Designing a minibinder against a Protein NO VEIN C-terminal domain-containing protein

A tyrosine sits at the center of this site, on a helix with a nonpolar patch toward one end and a run of arginines toward the other. It belongs to the target, a Protein NO VEIN C-terminal domain-containing protein from Pseudomonadota.

Target sequence, possibly one domain of the protein: MRFLPPPTHSNARPLPEIGGMAAIAKKYQEVRCGRARRAQPGSGKAGEQRVLAHERVALLSAGRTDLVNGICWVPTSTATRPTCDIRSFDADDRNRLIEVKTTNGWERTPFHVTRNELTVADERRDEWCLVRLWNFAREPKAFELRPPLEARVSLVATSFQANFL

Starting design, a 75-residue minibinder: SGKSLEELRADRLRALRNDSTELKELHRRGTQSLERLEAAGDDSPQAQRNMAMMREIIEEIGEDAEEVAAEIAAQ

Folding the sequences together gives this model.
Amino acid sequence: MRFLPPPTHSNARPLPEIGGMAAIAKKYQEVRCGRARRAQPGSGKAGEQRVLAHERVALLSAGRTDLVNGICWVPTSTATRPTCDIRSFDADDRNRLIEVKTTNGWERTPFHVTRNELTVADERRDEWCLVRLWNFAREPKAFELRPPLEARVSLVATSFQANFL
Amino acid sequence: SGKSLEELRADRLRALRNDSTELKELHRRGTQSLERLEAAGDDSPQAQRNMAMMREIIEEIGEDAEEVAAEIAAQ
């Protein structure tokens, strides 16, 4: 699995509406999101497994076999409250708290983040990252995003939590 | 109670076929729109960037349509 630079992003530059392409791209993203949602339970775990394997190989290649047994596929870890899908390390002993988002779609396919995930990204910004797997069913490719996510993507609220206070 | 395995499989296949139909139509519409813009002959840097972006999206839609077709064939 190859890690690539993340796609470029500009908050000031929406997709052009030339030739009706904004409507086509929007509808296409809806199709991709629907497909991802329908496959997400199995596809999500498969994506996490691929990232887990990548993290093991990266630490072995860096000569850090001492860290490999510390990699944890959450929620299979029972000792701490989950803050991510995978807890890993970089070669310098820094924690890597990895949230995995998998799609069969293209590099720019939208993905969902929960409020809890955004909260963790803000509170643990030096340790947290999001790994986006795309083209997953054919030739998996990946990129990594680090906080603040708003520098890299536009966030659009799609649901509301109703609470009694 | 939940759906039978046969009902789940039929639901999945129906969803895949719907996705295939939508992707093929989006690819056709995108291709047609790009052809019209190319025929208009605007060689400005902005038009060239817009058409390059359109080509990327259209290509991805086509690749996804092929992927969905492969998933249907695997059922």

Binder helices 1 and 2 lie against that tyrosine, target Y28, and its surroundings. Target residues are always marked as such, and all others are the binder's. Each variant is made from and compared with the working design, the best so far. All structures and outcomes here are computed, and none was measured.

1. How does the starting design respond to G30Y + E67K? Prediction: The calculation strongly disfavors this variant. G30 in helix 1 grazes target M21 and I24, while E67 in helix 2 lies at the edge of target R35, N104 and R138. No reliable bound structure emerges, so any reason is an inference: tyrosine may not fit where glycine does, and lysine may be repelled by the arginines.

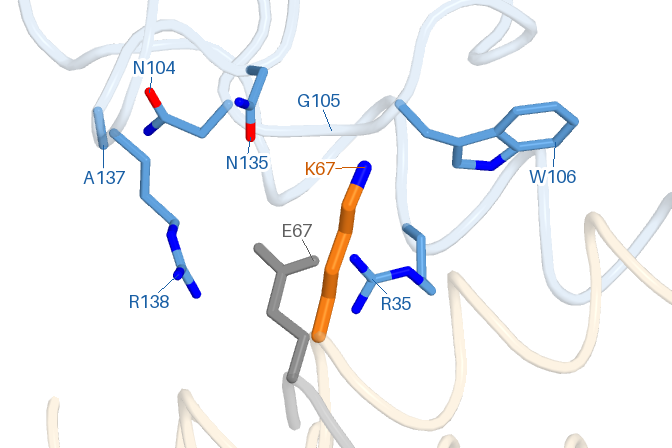
E67K near target R35, N104 and R138, with the old side chain gray, the new one orange and target residues blue. The close-ups each come from a single predicted structure, whose polar contacts are dashed; some don't hold up in repeat predictions, and the text doesn't count them.

2. What comes of D19Q + S33A in helix 1 together with E60L + E67T in helix 2? Prediction: The set is strongly disfavored. In the working design, D19 forms a salt bridge with target R38, S33 hydrogen-bonds to the backbone of target G19, and E60 rests on target Y28. The variant cannot be placed with confidence. Shedding acids near the arginines and losing the serine hydroxyl are both plausible costs.

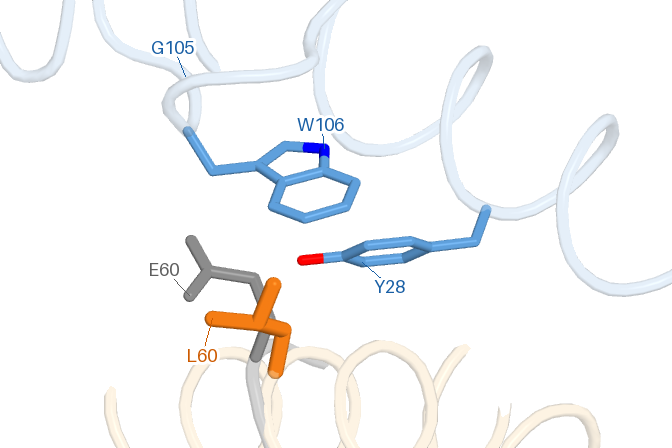
E60L with target Y28, G105 and W106.

3. How does E60K + E71Y, replacing two acids in helix 2, fare? Prediction: It is disfavored by the calculation. E60 lies against target Y28, and E71 pairs with target R35. The new contacts are uncertain, but a neutral tyrosine cannot reproduce that salt bridge, which may account for the setback.

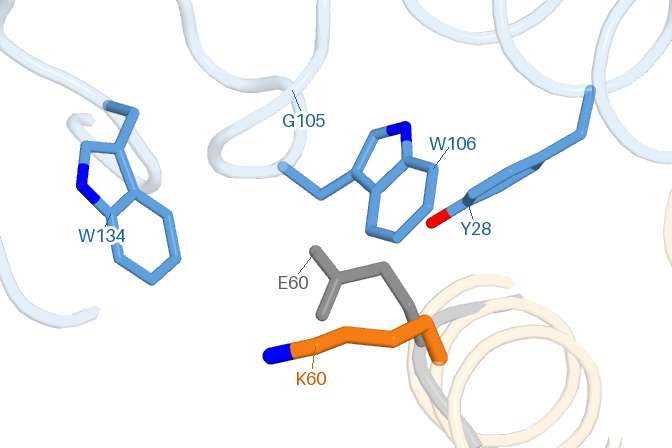
E60K alongside target Y28, W106 and W134.

4. What is the effect of D19F + N50Q, one replacement in each helix? Prediction: This pair is strongly disfavored, leaving no dependable model of the complex. Phenylalanine lacks the charge that links D19 to target R38. Glutamine lengthens a side chain that fits against target P16 and I18, in a loop. Either change could be responsible.

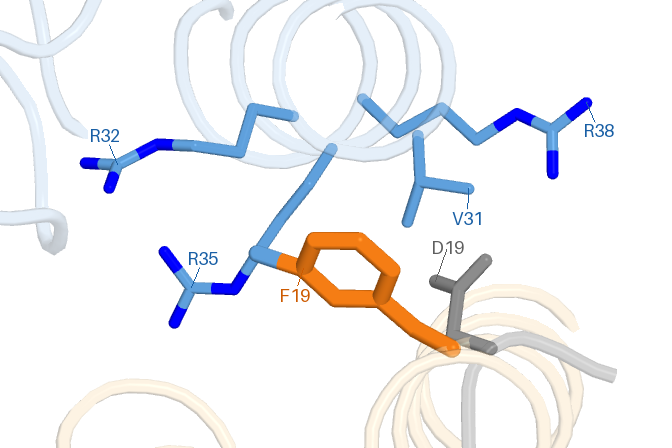
D19F among target V31, R32, R35 and R38.

5. Where does L26N + E67R stand against the working design? Prediction: The calculation disfavors it. L26 in helix 1 nestles among target I24, K27 and Y28, a largely nonpolar surface that probably suits leucine better than a polar amide. E67R also brings positive charge toward target R35 and R138. Both readings are tentative, since the variant's placement is unresolved.

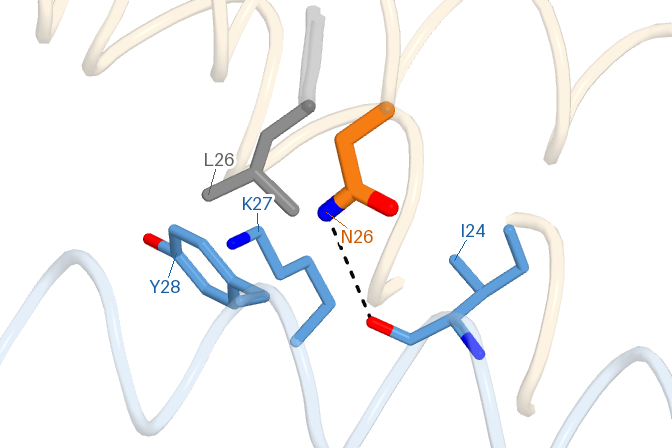
L26N beside target I24, K27 and Y28.

6. What happens when E60I + D64I puts isoleucines on successive turns of helix 2? Prediction: The variant is strongly disfavored. Both original acids touch target Y28, and D64 also hydrogen-bonds to it. Isoleucine could in principle lie against an aromatic ring, but it offers the tyrosine hydroxyl no partner. That may be why no convincing complex appears.

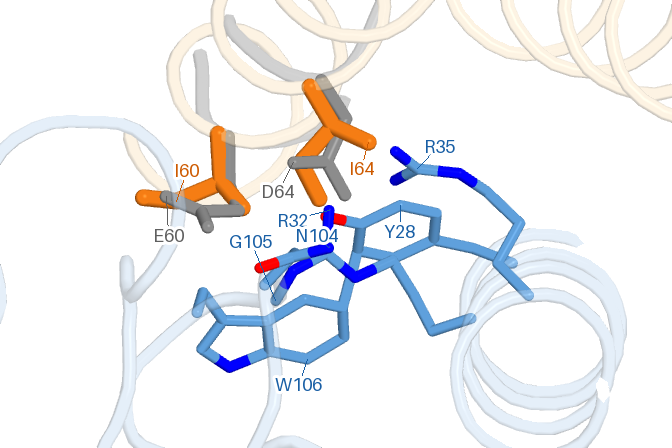
E60I and D64I with target Y28, R32, R35 and W106.

7. How do the smaller side chains of D19S + I58V compare? Prediction: They are disfavored by the calculation, and their contacts cannot be read reliably. D19 leans on target R35 and pairs with target R38, whereas I58 in helix 2 only brushes target M21. Losing the acid seems the likelier cause, though it is not tested alone.

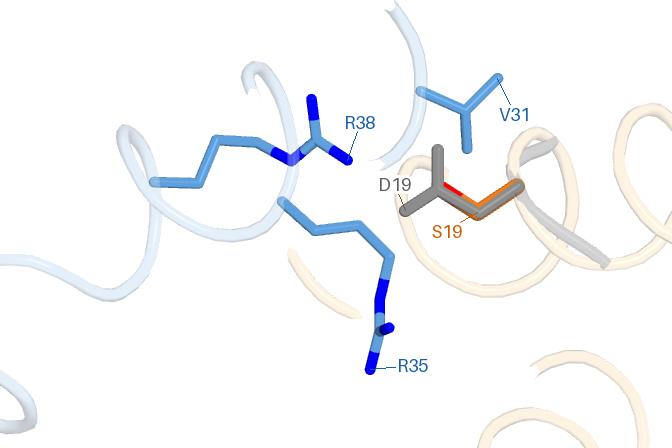
D19S near target V31, R35 and R38.

8. What does E22V + L37F + M54R + I57V do? Prediction: The combination comes out disfavored. In helix 1, E22 meets target V31 and L37 meets target I18. In helix 2, M54 and I57 cover target M21. Adding charge and trimming bulk around that methionine may spoil a nonpolar fit, but the variant yields no trustworthy structure to check.

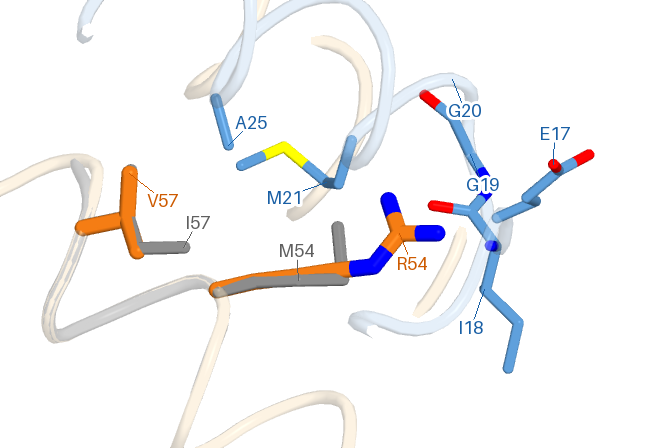
M54R and I57V with target I18, M21 and A25.

9. What follows from A15E + D19E + L23F + I57F? Prediction: The calculation favors this variant, which becomes the working design. In helix 1, E15 touches target R38 as alanine did, and the longer E19 forms salt bridges to target R35 as well as R38. F23 keeps leucine's contacts with target Y28 and V31 and extends to target R32 and R35. In helix 2, where I57 reached only target M21, F57 spreads across target L15, M21, I24, A25 and Y28. Elsewhere, E56 gains a salt bridge to target R13, while R12 comes near the like charges of target R35 and R38. Broader aromatic packing and fuller charge pairing probably contribute, but no single replacement can take the credit.

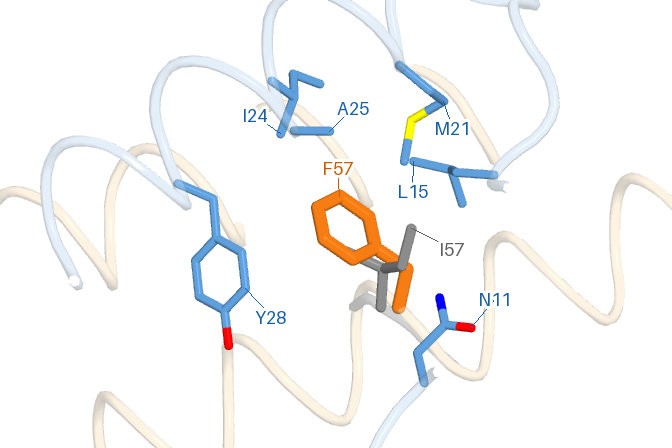
I57F among target L15, M21, I24, A25 and Y28.

10. How does L37Y + E71D affect this working design? Prediction: The calculation is essentially indifferent, so neither replacement is kept. Y37 contacts target I18 just as leucine does. D71 retains the salt bridge to target R35 and adds one to target R138, but gives up glutamate's packing against target G105 and W106. E67 also lets go of target R108, and A70 of target W106. Gains and losses may cancel.

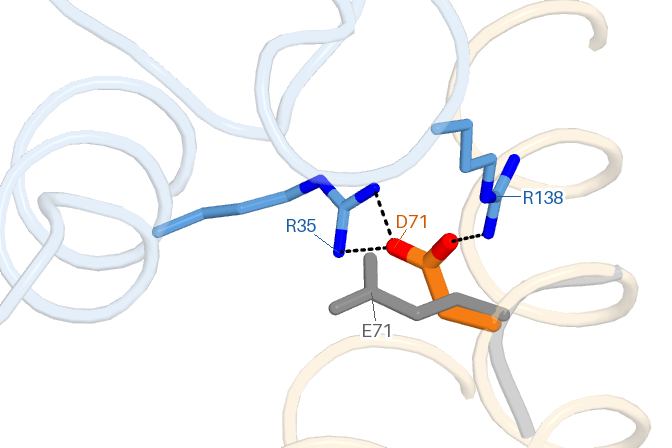
E71D beside target R35 and R138.

11. What is the outcome of R12I + E15Q + L26M + E67P? Prediction: It is strongly disfavored, with no settled binding arrangement. Removing R12 should ease repulsion from target R35 and R38, but the other replacements alter E15 at target R38, L26 at target I24, K27 and Y28, and E67. That last acid now pairs with target R35, touches target W106 and hydrogen-bonds to the backbone of target R108. Proline removes its charge and may distort helix 2.

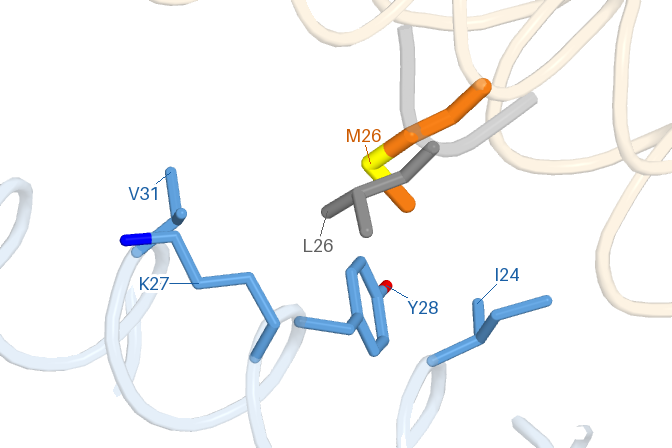
L26M with target I24, K27, Y28 and V31.

12. How is R12A + D64K judged? Prediction: The calculation strongly disfavors the pair. R12 sits near target R35 and R38, while D64 hydrogen-bonds to target Y28 and now forms a salt bridge with target R32. The new geometry is uncertain, but reversing the charge at position 64 plausibly outweighs any relief at position 12.

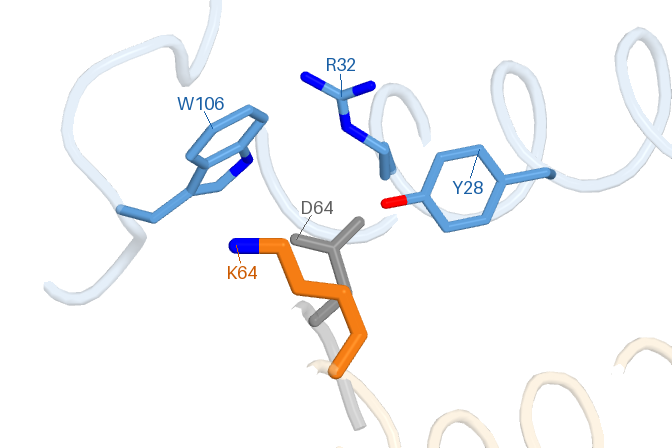
D64K near target Y28, R32 and W106.

13. What does E60K + E71D do in helix 2? Prediction: It is favored, and both replacements enter the working design. K60 only skims target Y28 and lacks the salt bridge E60 made with target R32. D71 pairs with target R35 and R138, and exchanges packing against target G105 and W106 for a hydrogen bond to that tryptophan. M53 gains contact with target R13, while E67 loses target R108. The polar contacts of D71 may help, yet E71D brings no gain in variant 10, and E60K appears in disfavored variant 3. Their value seems to depend on the accompanying residues.

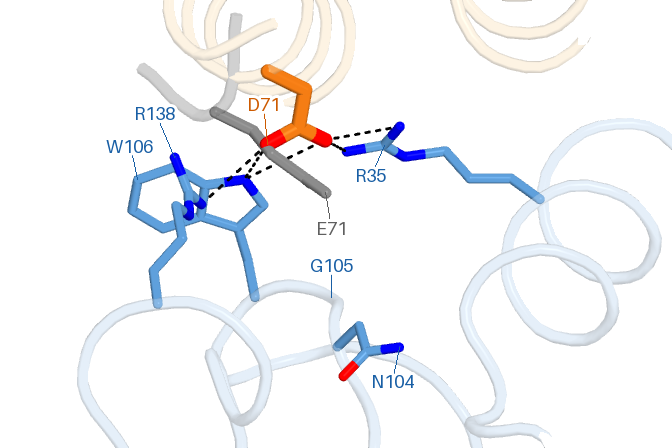
E71D with target R35, G105, W106 and R138.

14. What if S33V + D71E places valine in helix 1 and returns position 71 to glutamate? Prediction: This is disfavored by the calculation. V33 touches target G19 and M21 but cannot make serine's hydrogen bond to the target G19 backbone. E71 keeps target R35 and resumes packing against target G105 and W106, losing the hydrogen bond to that tryptophan and the salt bridge to target R138. New contacts from M54 to target P16 and from E67 to target R108 apparently do not compensate.

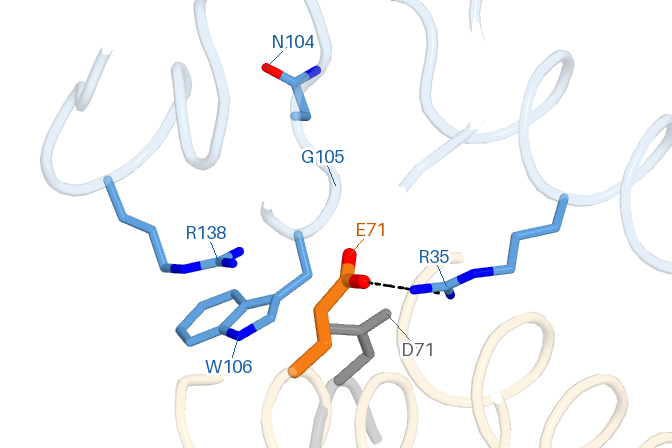
D71E alongside target R35, G105, W106 and R138.

15. How does F57I + V68E, both in helix 2, turn out? Prediction: The variant is strongly disfavored and has no reliable position on the target. Isoleucine probably covers less of the surface from target L15 to Y28 than F57 does. V68 rests against target R35, where an acid might seem welcome, but glutamate there could crowd the negative charges of E67 and D71.

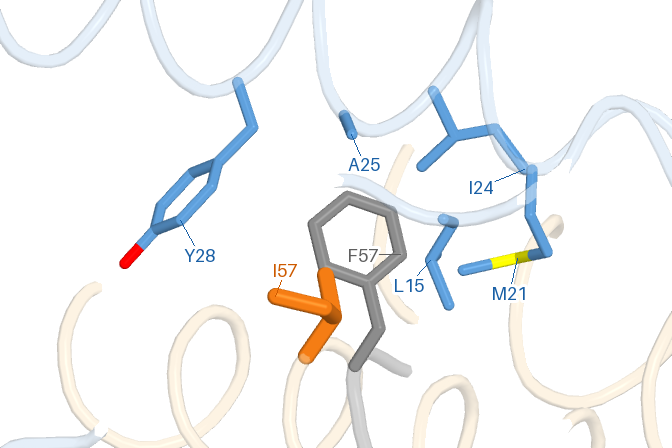
F57I among target L15, M21, I24, A25 and Y28.

16. What results from E19R + L37A in helix 1? Prediction: The calculation strongly disfavors it. E19 forms salt bridges with target R35 and R38, so arginine would be expected to turn attraction into repulsion. Alanine may also be too short to reach target I18 as L37 does. Neither effect can be confirmed without a credible bound model.

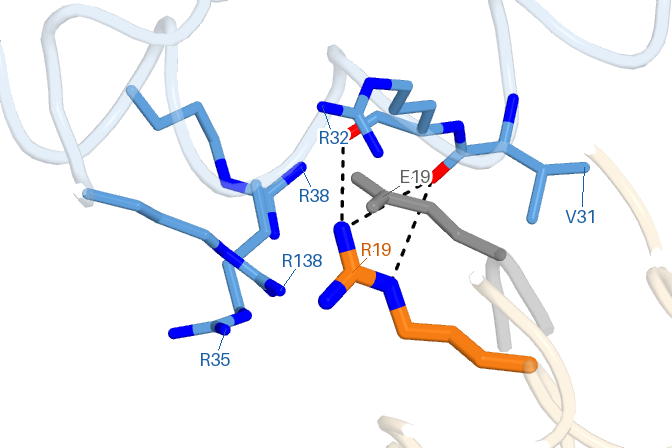
E19R near target R32, R35 and R38.

17. How does R29M + E59R compare? Prediction: The calculation favors it, and both replacements are carried forward. M29 in helix 1 lies against target I24, as arginine did. Position 59 in helix 2 has no persistent target contact before or after, and M54 loses touch with target I18. Methionine may better suit a nonpolar neighbor, but the contacts do not explain the gain.

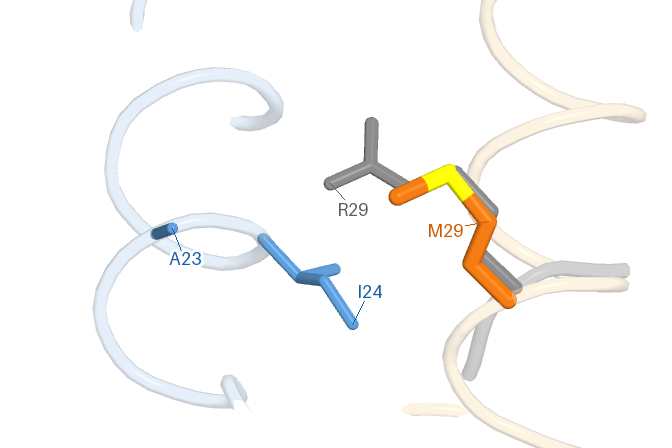
R29M beside target A23 and I24.

The best design overall is variant 17, which the calculation strongly favors over the start. It carries A15E + D19E + L23F + R29M + I57F + E59R + E60K + E71D.

Final sequence: SGKSLEELRADRLRELRNESTEFKELHRMGTQSLERLEAAGDDSPQAQRNMAMMREFIRKIGEDAEEVAADIAAQ

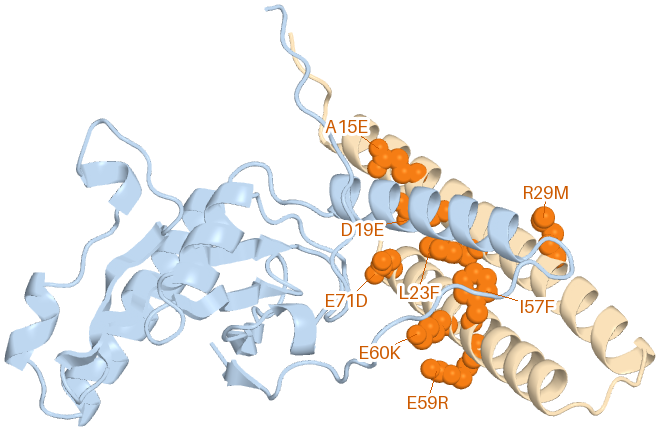
The final complex, with the target pale blue, the binder pale orange and side chains that differ from the start as orange spheres.

What does this target want from a binder? Every variant combines replacements, so the lessons for individual positions are inferences. At the center and over the nonpolar patch, the predictions favor broad hydrophobic coverage: phenylalanine at 57 spanning target L15, M21, I24, A25 and Y28, phenylalanine at 23 over target Y28 and V31, and leucine at 26. M29, L37, M53, M54 and I61 complete that surface. Polar partners accompany them, with S33 bonding to the backbone of target G19 and D64 engaging target Y28 and R32.

At the arginine-rich end, the predictions favor acids: glutamate at 19 for target R35 and R38, and glutamate at 67 and aspartate at 71 for target R35 and W106. Positive charge is tolerated at the margin, at 59 and 60. The changes to avoid, because they appear only in disfavored variants, are removing or reversing the charge at 19, 64, 67 or 71, putting polar or charged side chains at 26, 54 or 68, shrinking 57, adding bulk at 30, and giving up the hydroxyl at 33.